The target is a NifU family Fe-S cluster assembly protein of the SUF system, from Verrucomicrobiota: MDLDQLYQDILLDHSRHPRHHGACAGETHRARAENPTCGDEVEVHLRLSPEGRVAEVTFTGQGCALSQASASLLTTKVRGKPQPAALVLANQVHRLLCGEGLPPAELEALGDLQALQGAARYPQRVKCASLAWQALGQALSRPGGQAGA

The starting binder is a nanobody: QVQLQESGGGLVQAGGSLRLSCTVSGRTSGTPAMGWFRQAAGKGREFVAAMNWDGSSTYHTDSVKGRFTISKDSAKNTMYLQMNSLKPEDTAVYYCAHLYIDLGPPVIFFWDNWGQGTQVTVSS

Folding the sequences together gives this model.
Amino acid sequence: MDLDQLYQDILLDHSRHPRHHGACAGETHRARAENPTCGDEVEVHLRLSPEGRVAEVTFTGQGCALSQASASLLTTKVRGKPQPAALVLANQVHRLLCGEGLPPAELEALGDLQALQGAARYPQRVKCASLAWQALGQALSRPGGQAGA
Amino acid sequence: QVQLQESGGGLVQAGGSLRLSCTVSGRTSGTPAMGWFRQAAGKGREFVAAMNWDGSSTYHTDSVKGRFTISKDSAKNTMYLQMNSLKPEDTAVYYCAHLYIDLGPPVIFFWDNWGQGTQVTVSS
């Protein structure tokens, strides 16, 4: 199987069939990131459990197929994880998109997120692929601004 | 500025245990997570374990899950890595670090404030 074709298929699937798109019941955190050059925007919505797990994650916003696929992939990889695991993952995705080498075990553990690595060659695509992860980092860096009142 | 100092390394036989300590001093506000990395000779730094700043939730890489436990004693400003069932492949210099998120455009995630590290050597 051609890995480049597999990665393209993953991105197309996620752009056409976004996972966890929409509202987040019991939302505790959110943040928005945008690309002012092209107007793409992604908002990430989280419900953190009292134990510090991402019990629910969704995304909203509009943009190119790559930004939507990246946001969809984010929700599938982050949902259910402890907060520090989500932050480690966001750091790994940032390094992947910046063309930095990851240790082989970390790269393999990314699974379908490896589909994003082709964007590193093109600065405009790096910005699109990064939006959801930047929003995730912003959301997790804030105090729980909308504690479940 | 945050300062981190690792300690507790040493030589241990396979199957043995060690507990590493990371003493935290200086300003810590704004950091969402802390973690442990390791670097074997001739290799890059590898993620081992992380916890959110208040210690309420943790994450361990698959190769150490069930054997290593990250924890925190907030009263002593100290993070720990309890390492059990040690194997020769766990031999490395171990580092602690904070995760920082620069919220500027663009948002950047980076691990920072690495100490000198503490050597763990596991003999067979």

The site is mostly helical, covering target residues Pro82 to His94 and Gln134 to Ser141, with Glu51, Gly52, Pro103 and Glu106 nearby. Numbering is sequential along each chain, not by an antibody scheme. Binding was never measured: all structures and outcomes here are computed. Each trial mutates the parent sequence, meaning the best binder so far.

## Trial 1

Phe109 in CDR3 packs against target Ala90, Asn91, Trp133 and Gly137, and its backbone hydrogen-bonds to Asn91. What does Phe109Trp do?

Prediction: Affinity decreases sharply, and the model finds no reliable binding pose. The larger indole ring may not fit between the two target helices.

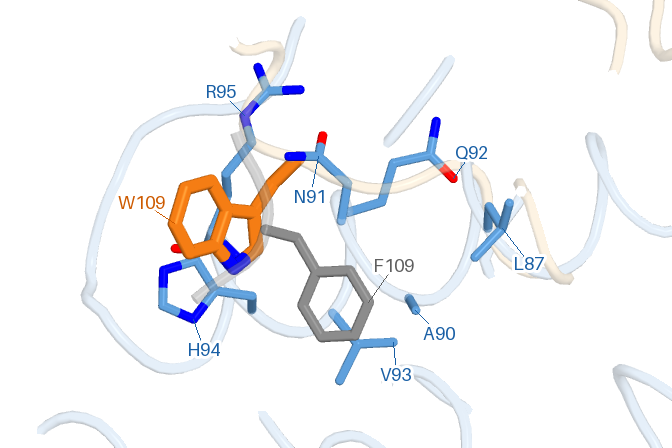
Phe109Trp overlaid on the parent pose near target Ala90 and Asn91, with the old side chain gray, the new one orange and target residues blue. These views use one predicted model apiece and draw its polar contacts as dashes; the text goes by what most predictions agree on, which may be fewer bonds.

## Trial 2

Leu99 in CDR3 rests on target Leu87. How does Leu99Val fare?

Prediction: The variant is much less likely to bind, by the model, and its placement is uncertain. Valine is shorter and branches nearer the backbone, so it may meet Leu87 poorly.

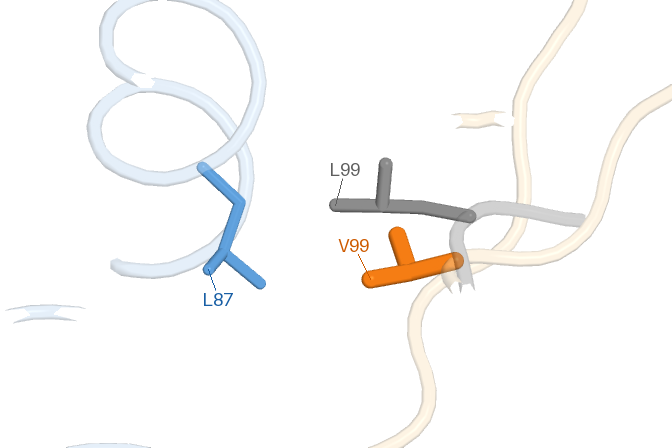
Leu99Val beside target Leu87.

## Trial 3

Pro32 in CDR1 also lies against target Leu87. What follows from Pro32Lys?

Prediction: Binding is modelled as far weaker, with no dependable pose. Losing proline's ring may loosen the loop, and a charged side chain is probably a poor partner for leucine.

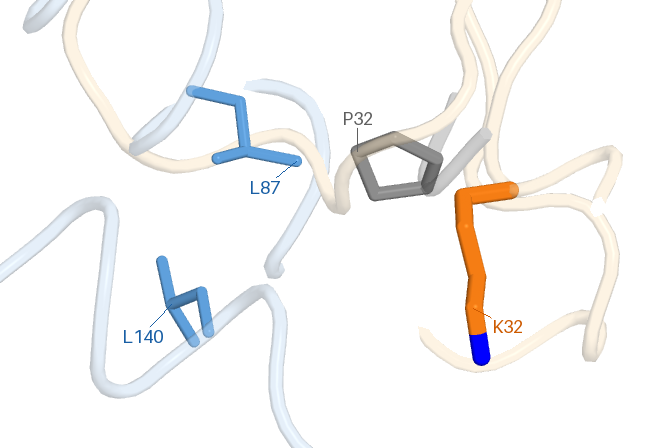
Pro32Lys overlaid on the parent pose, with target Leu87 and Leu140.

## Trial 4

Ser56 in CDR2 grazes target Glu51, while Leu99 contacts target Leu87. What is the effect of Ser56Gly + Leu99Ile?

Prediction: Computed affinity decreases steeply, and no convincing complex forms. Isoleucine shares valine's early branching, which may be the trouble at position 99, but the glycine could also contribute.

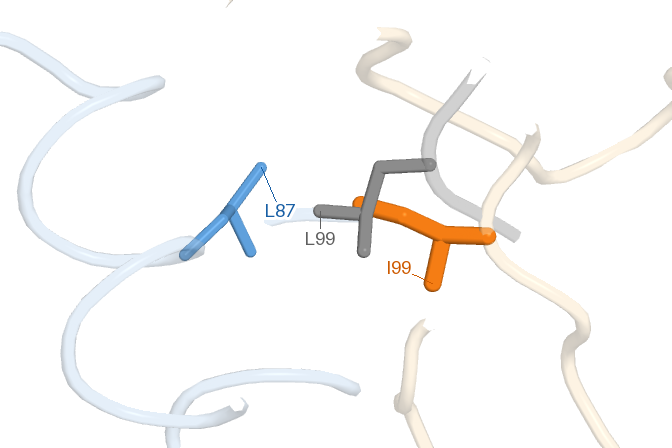
The Leu99Ile mutation next to target Leu87.

## Trial 5

Thr58 in CDR2 makes only marginal contact with target Pro82 and Pro84. How does the model respond to Thr58Glu?

Prediction: This variant is predicted to bind far worse and cannot be placed reliably. Charge near the nonpolar prolines may be unfavorable, though such light contacts hardly explain the loss.

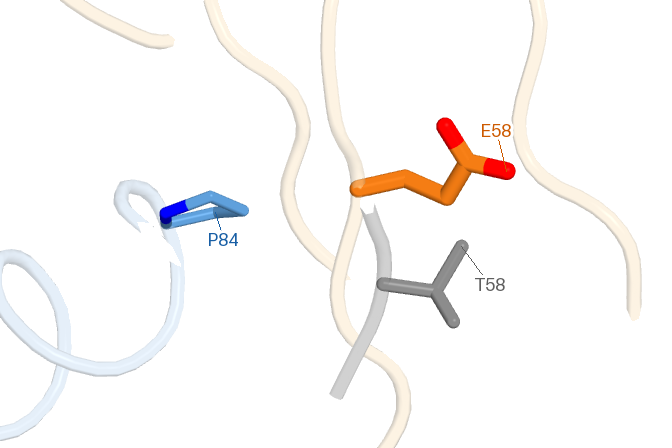
Thr58Glu near target Pro84.

## Trial 6

In CDR3, Val107 packs against target Gln134 and Gln138, and Phe109 against Ala90, Asn91, Trp133 and Gly137. What happens with Val107Gly + Phe109Leu?

Prediction: Modelled affinity increases, and this becomes the parent sequence. Gly107 only brushes Gln134, while Leu109 contacts Leu87 and Gly137 and keeps the backbone hydrogen bond to Asn91. Binder Pro32 and Ile101 now reach target Ser141, and binder Pro106 meets Gln134, although binder Leu103 leaves Gln138. Smaller side chains may let the loop settle more snugly, but neither mutation can be credited alone.

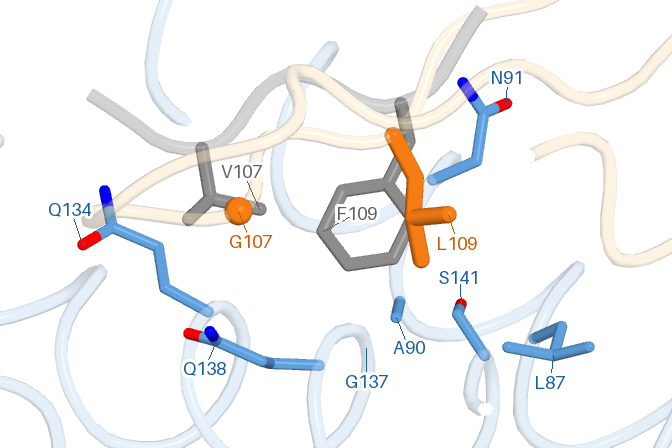
Val107Gly + Phe109Leu with target Leu87, Asn91, Gln134, Gly137 and Gln138.

## Trial 7

Gly107 is only just in contact with target Gln134. What does Gly107Pro change?

Prediction: The model makes binding much less likely, even though Pro107 packs against target Gln138 and binder Trp111 gains contact with Asn91. These contacts do not explain the drop; proline may restrict a backbone shape that CDR3 needs.

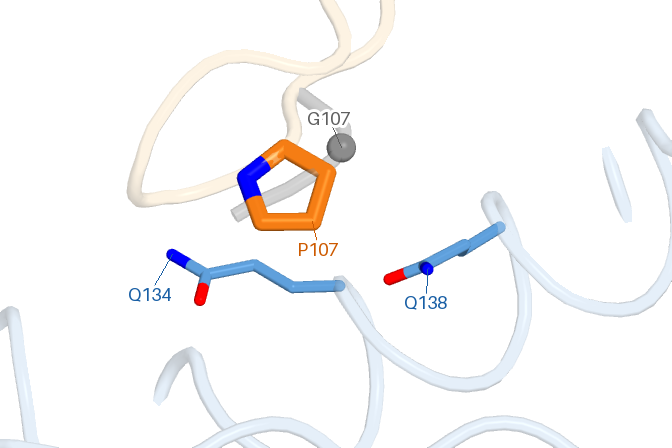
Gly107Pro beside target Gln134 and Gln138.

## Trial 8

Tyr59 in CDR2 covers target Pro84, Ala85 and Val88. What is expected of Tyr59Leu?

Prediction: Affinity decreases greatly, leaving no trustworthy pose. Leucine is hydrophobic, but probably cannot span this nonpolar patch as a flat aromatic ring does.

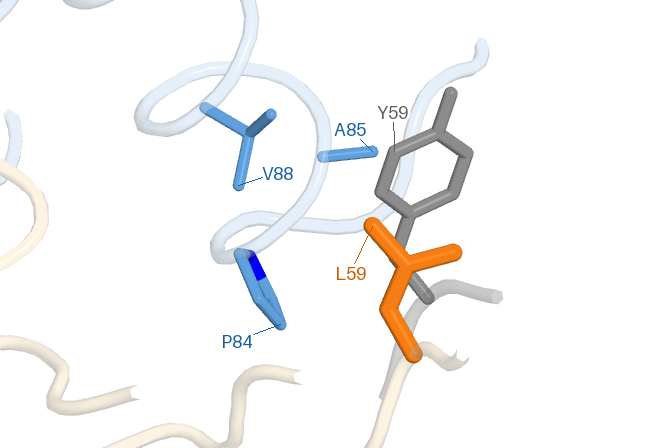
Tyr59Leu with target Pro84, Ala85 and Val88.

## Trial 9

In CDR2, Ala50 lightly touches target Pro84 and Val88, and Ser57 now sits against Pro84. How does Ala50Glu + Ser57Thr compare with the parent sequence?

Prediction: The double mutant is predicted to bind much worse, with its position unresolved. Glutamate may push bulk and charge into a tight nonpolar space, but its effect cannot be separated from the threonine's.

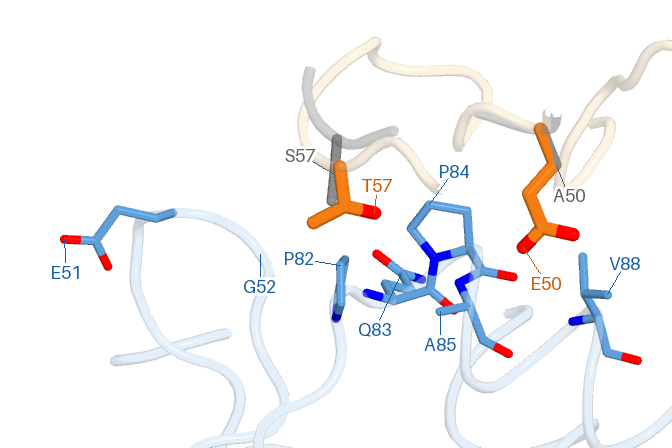
Ala50Glu + Ser57Thr overlaid on the parent pose, with target Gly52, Pro82, Pro84 and Val88.

## Trial 10

Ala33 in CDR1 skims target Leu87. What comes of Ala33Leu?

Prediction: A large decrease in computed affinity follows, and no clear pose emerges. The lightly touching alanine may have little room around it, so leucine could crowd the interface or the nanobody itself.

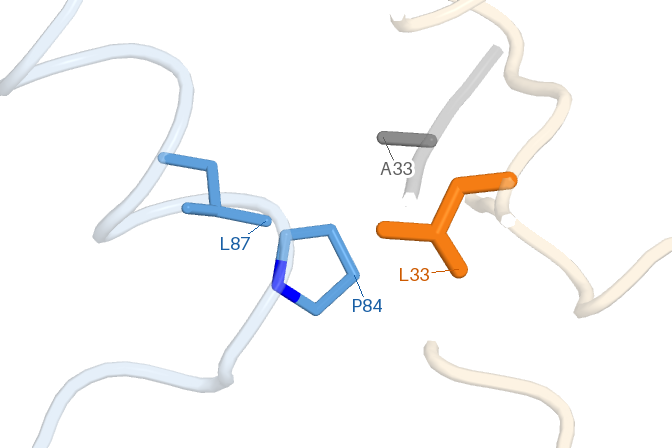
Ala33Leu near target Pro84 and Leu87.

## Trial 11

Leu109 packs against target Leu87 and Gly137, with a backbone hydrogen bond to Asn91. What does Leu109Gln do?

Prediction: By the model, this variant is far less likely to bind and has no well-defined placement. Glutamine is similar in size, but burying its polar amide here is probably costly.

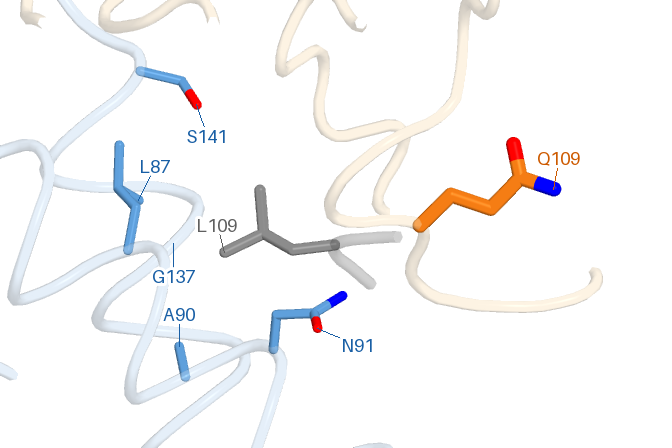
Leu109Gln among target Leu87, Ala90, Asn91, Gly137 and Ser141.

## Trial 12

Ala50 sits at the edge of contact with target Pro84 and Val88. What is the outcome of Ala50Phe?

Prediction: Expected affinity decreases sharply, again without a credible pose. An uncharged large residue fares badly here, as did the pair containing glutamate, which suggests limited space.

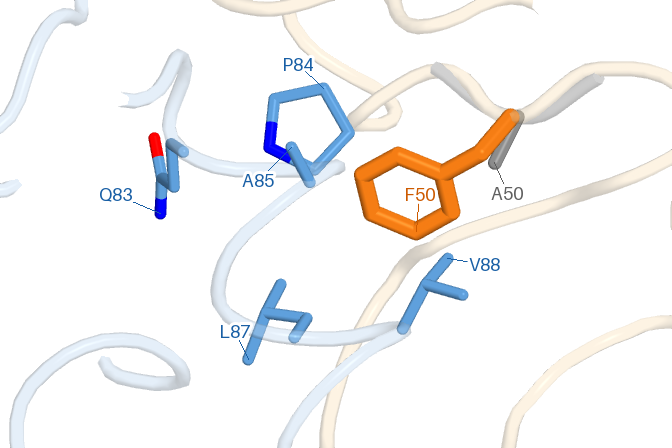
Ala50Phe overlaid on the parent pose, with target Pro84, Leu87 and Val88.

## Trial 13

Ser57 in CDR2 contacts target Pro84. How does Ser57Pro fare?

Prediction: The variant is predicted to bind better and becomes the parent sequence. Pro57 packs against target Gly52, Pro82 and Pro84. Binder Asn52 gains contact with target Gln83, while binder Pro106 loses its packing on Gln134. The compact nonpolar ring probably suits this proline-rich surface and may steady CDR2.

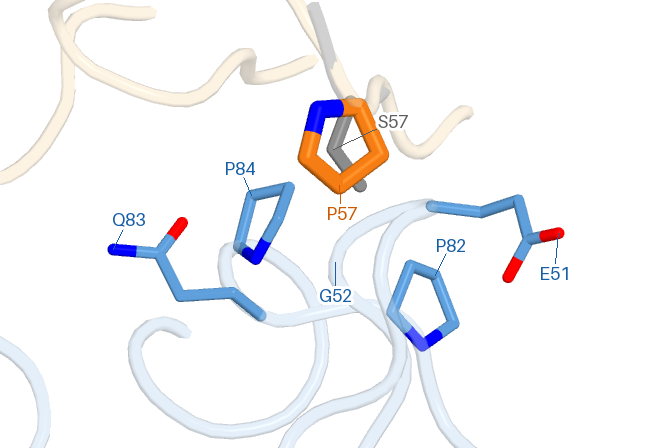
Ser57Pro with target Gly52, Pro82, Gln83 and Pro84.

## Trial 14

Ile101 in CDR3 lies against target Gly137, Gln138 and Ser141. What happens with Ile101Phe?

Prediction: Computed affinity increases, so this mutation joins the parent sequence. Phe101 keeps all three contacts and adds Gln134. Because target Gly137 has no side chain, it likely leaves a flat stretch of helix that a ring can cover.

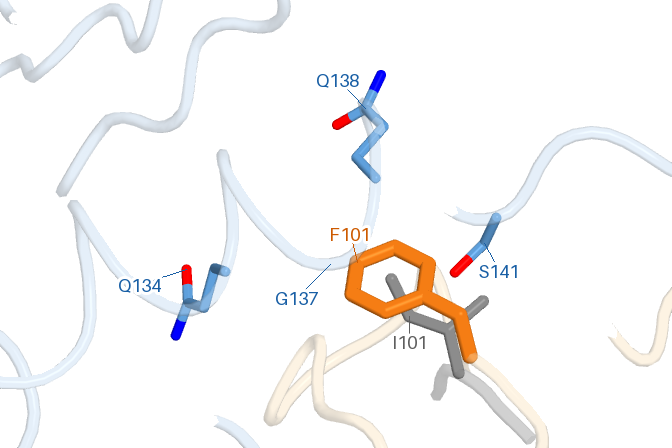
Ile101Phe beside target Gln134, Gly137, Gln138 and Ser141.

## Trial 15

Leu109 now packs against target Leu87, Asn91 and Gly137, keeping its backbone hydrogen bond. What follows from Leu109Asp?

Prediction: Binding is modelled as much worse, and the nanobody shifts. Asp109 trades those contacts for a hydrogen bond to target His94. Binder Arg45 gains a backbone hydrogen bond with target Arg95, and binder Trp111 meets His94. However, binder Phe101 leaves Gln138, Ile108 leaves His94, and Pro106 loses a backbone hydrogen bond to Gln134. The carboxylate probably cannot tolerate leucine's nonpolar niche.

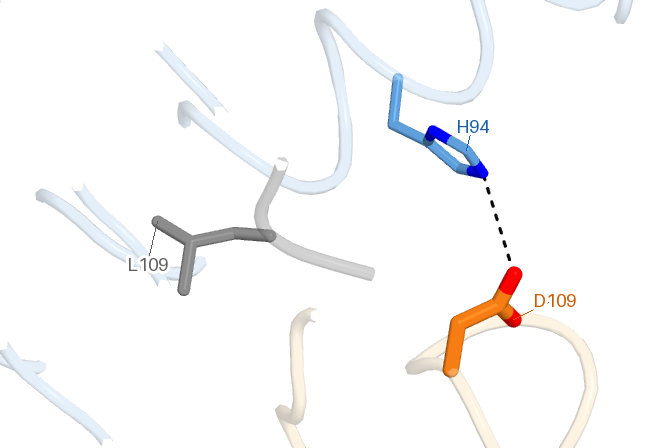
Leu109Asp near target His94, with the parent overlaid on the variant's pose.

## Trial 16

Pro32 contacts target Leu87 and Ser141. What is the effect of Pro32Ile?

Prediction: Affinity decreases greatly, although Ile32 touches the same two residues. The contacts offer no explanation. Since lysine also fared poorly here, proline may matter for the shape it gives CDR1.

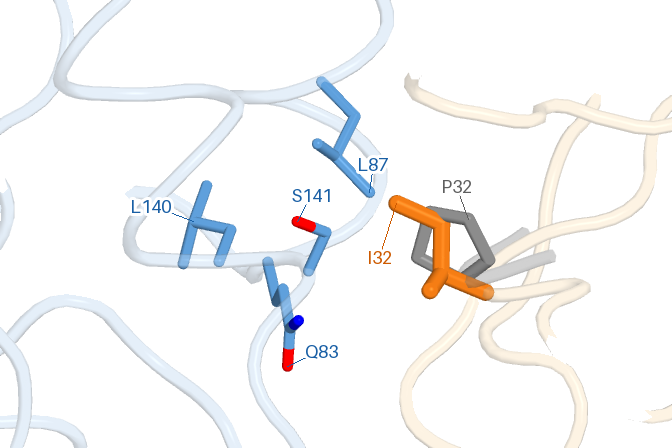
Pro32Ile with target Gln83, Leu87, Leu140 and Ser141.

## The final design

The best design carries Ser57Pro + Ile101Phe + Val107Gly + Phe109Leu. It is predicted to bind far better than the starting nanobody, and the model is confident of its interface.

Its sequence is: QVQLQESGGGLVQAGGSLRLSCTVSGRTSGTPAMGWFRQAAGKGREFVAAMNWDGSPTYHTDSVKGRFTISKDSAKNTMYLQMNSLKPEDTAVYYCAHLYFDLGPPGILFWDNWGQGTQVTVSS

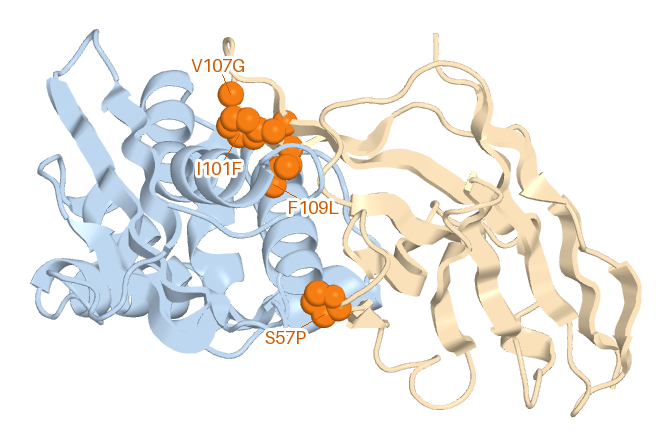
The whole final complex, with the target pale blue, the binder pale orange and side chains that differ from the start as orange spheres.

## What this target wants

The predictions favor closely fitted nonpolar side chains. Binder Pro32, Leu99 and Leu109 surround target Leu87, with Leu109 also reaching Gly137 and hydrogen-bonding through its backbone to Asn91. Aromatic rings suit two flanking patches: binder Tyr59 over target Pro84, Ala85 and Val88, and binder Phe101 along Gln134 to Ser141. Proline is favored at binder position 57, against target Gly52, Pro82 and Pro84, and glycine at 107 is favored in combination with Leu109.

Positions never mutated also support the modelled interface. Binder Asn52 hydrogen-bonds to target Gln83 and binder Trp111 to Asn91, while binder Phe47 and Pro106 make backbone hydrogen bonds with target Glu106 and Gln134, respectively.

The predictions argue against enlarging the binder's Ala33 or Ala50, replacing Pro32, or putting glutamate at 58, leucine at 59, an early-branching side chain at 99 or proline at 107. At 109, they disfavor both tryptophan's bulk and polar or charged side chains.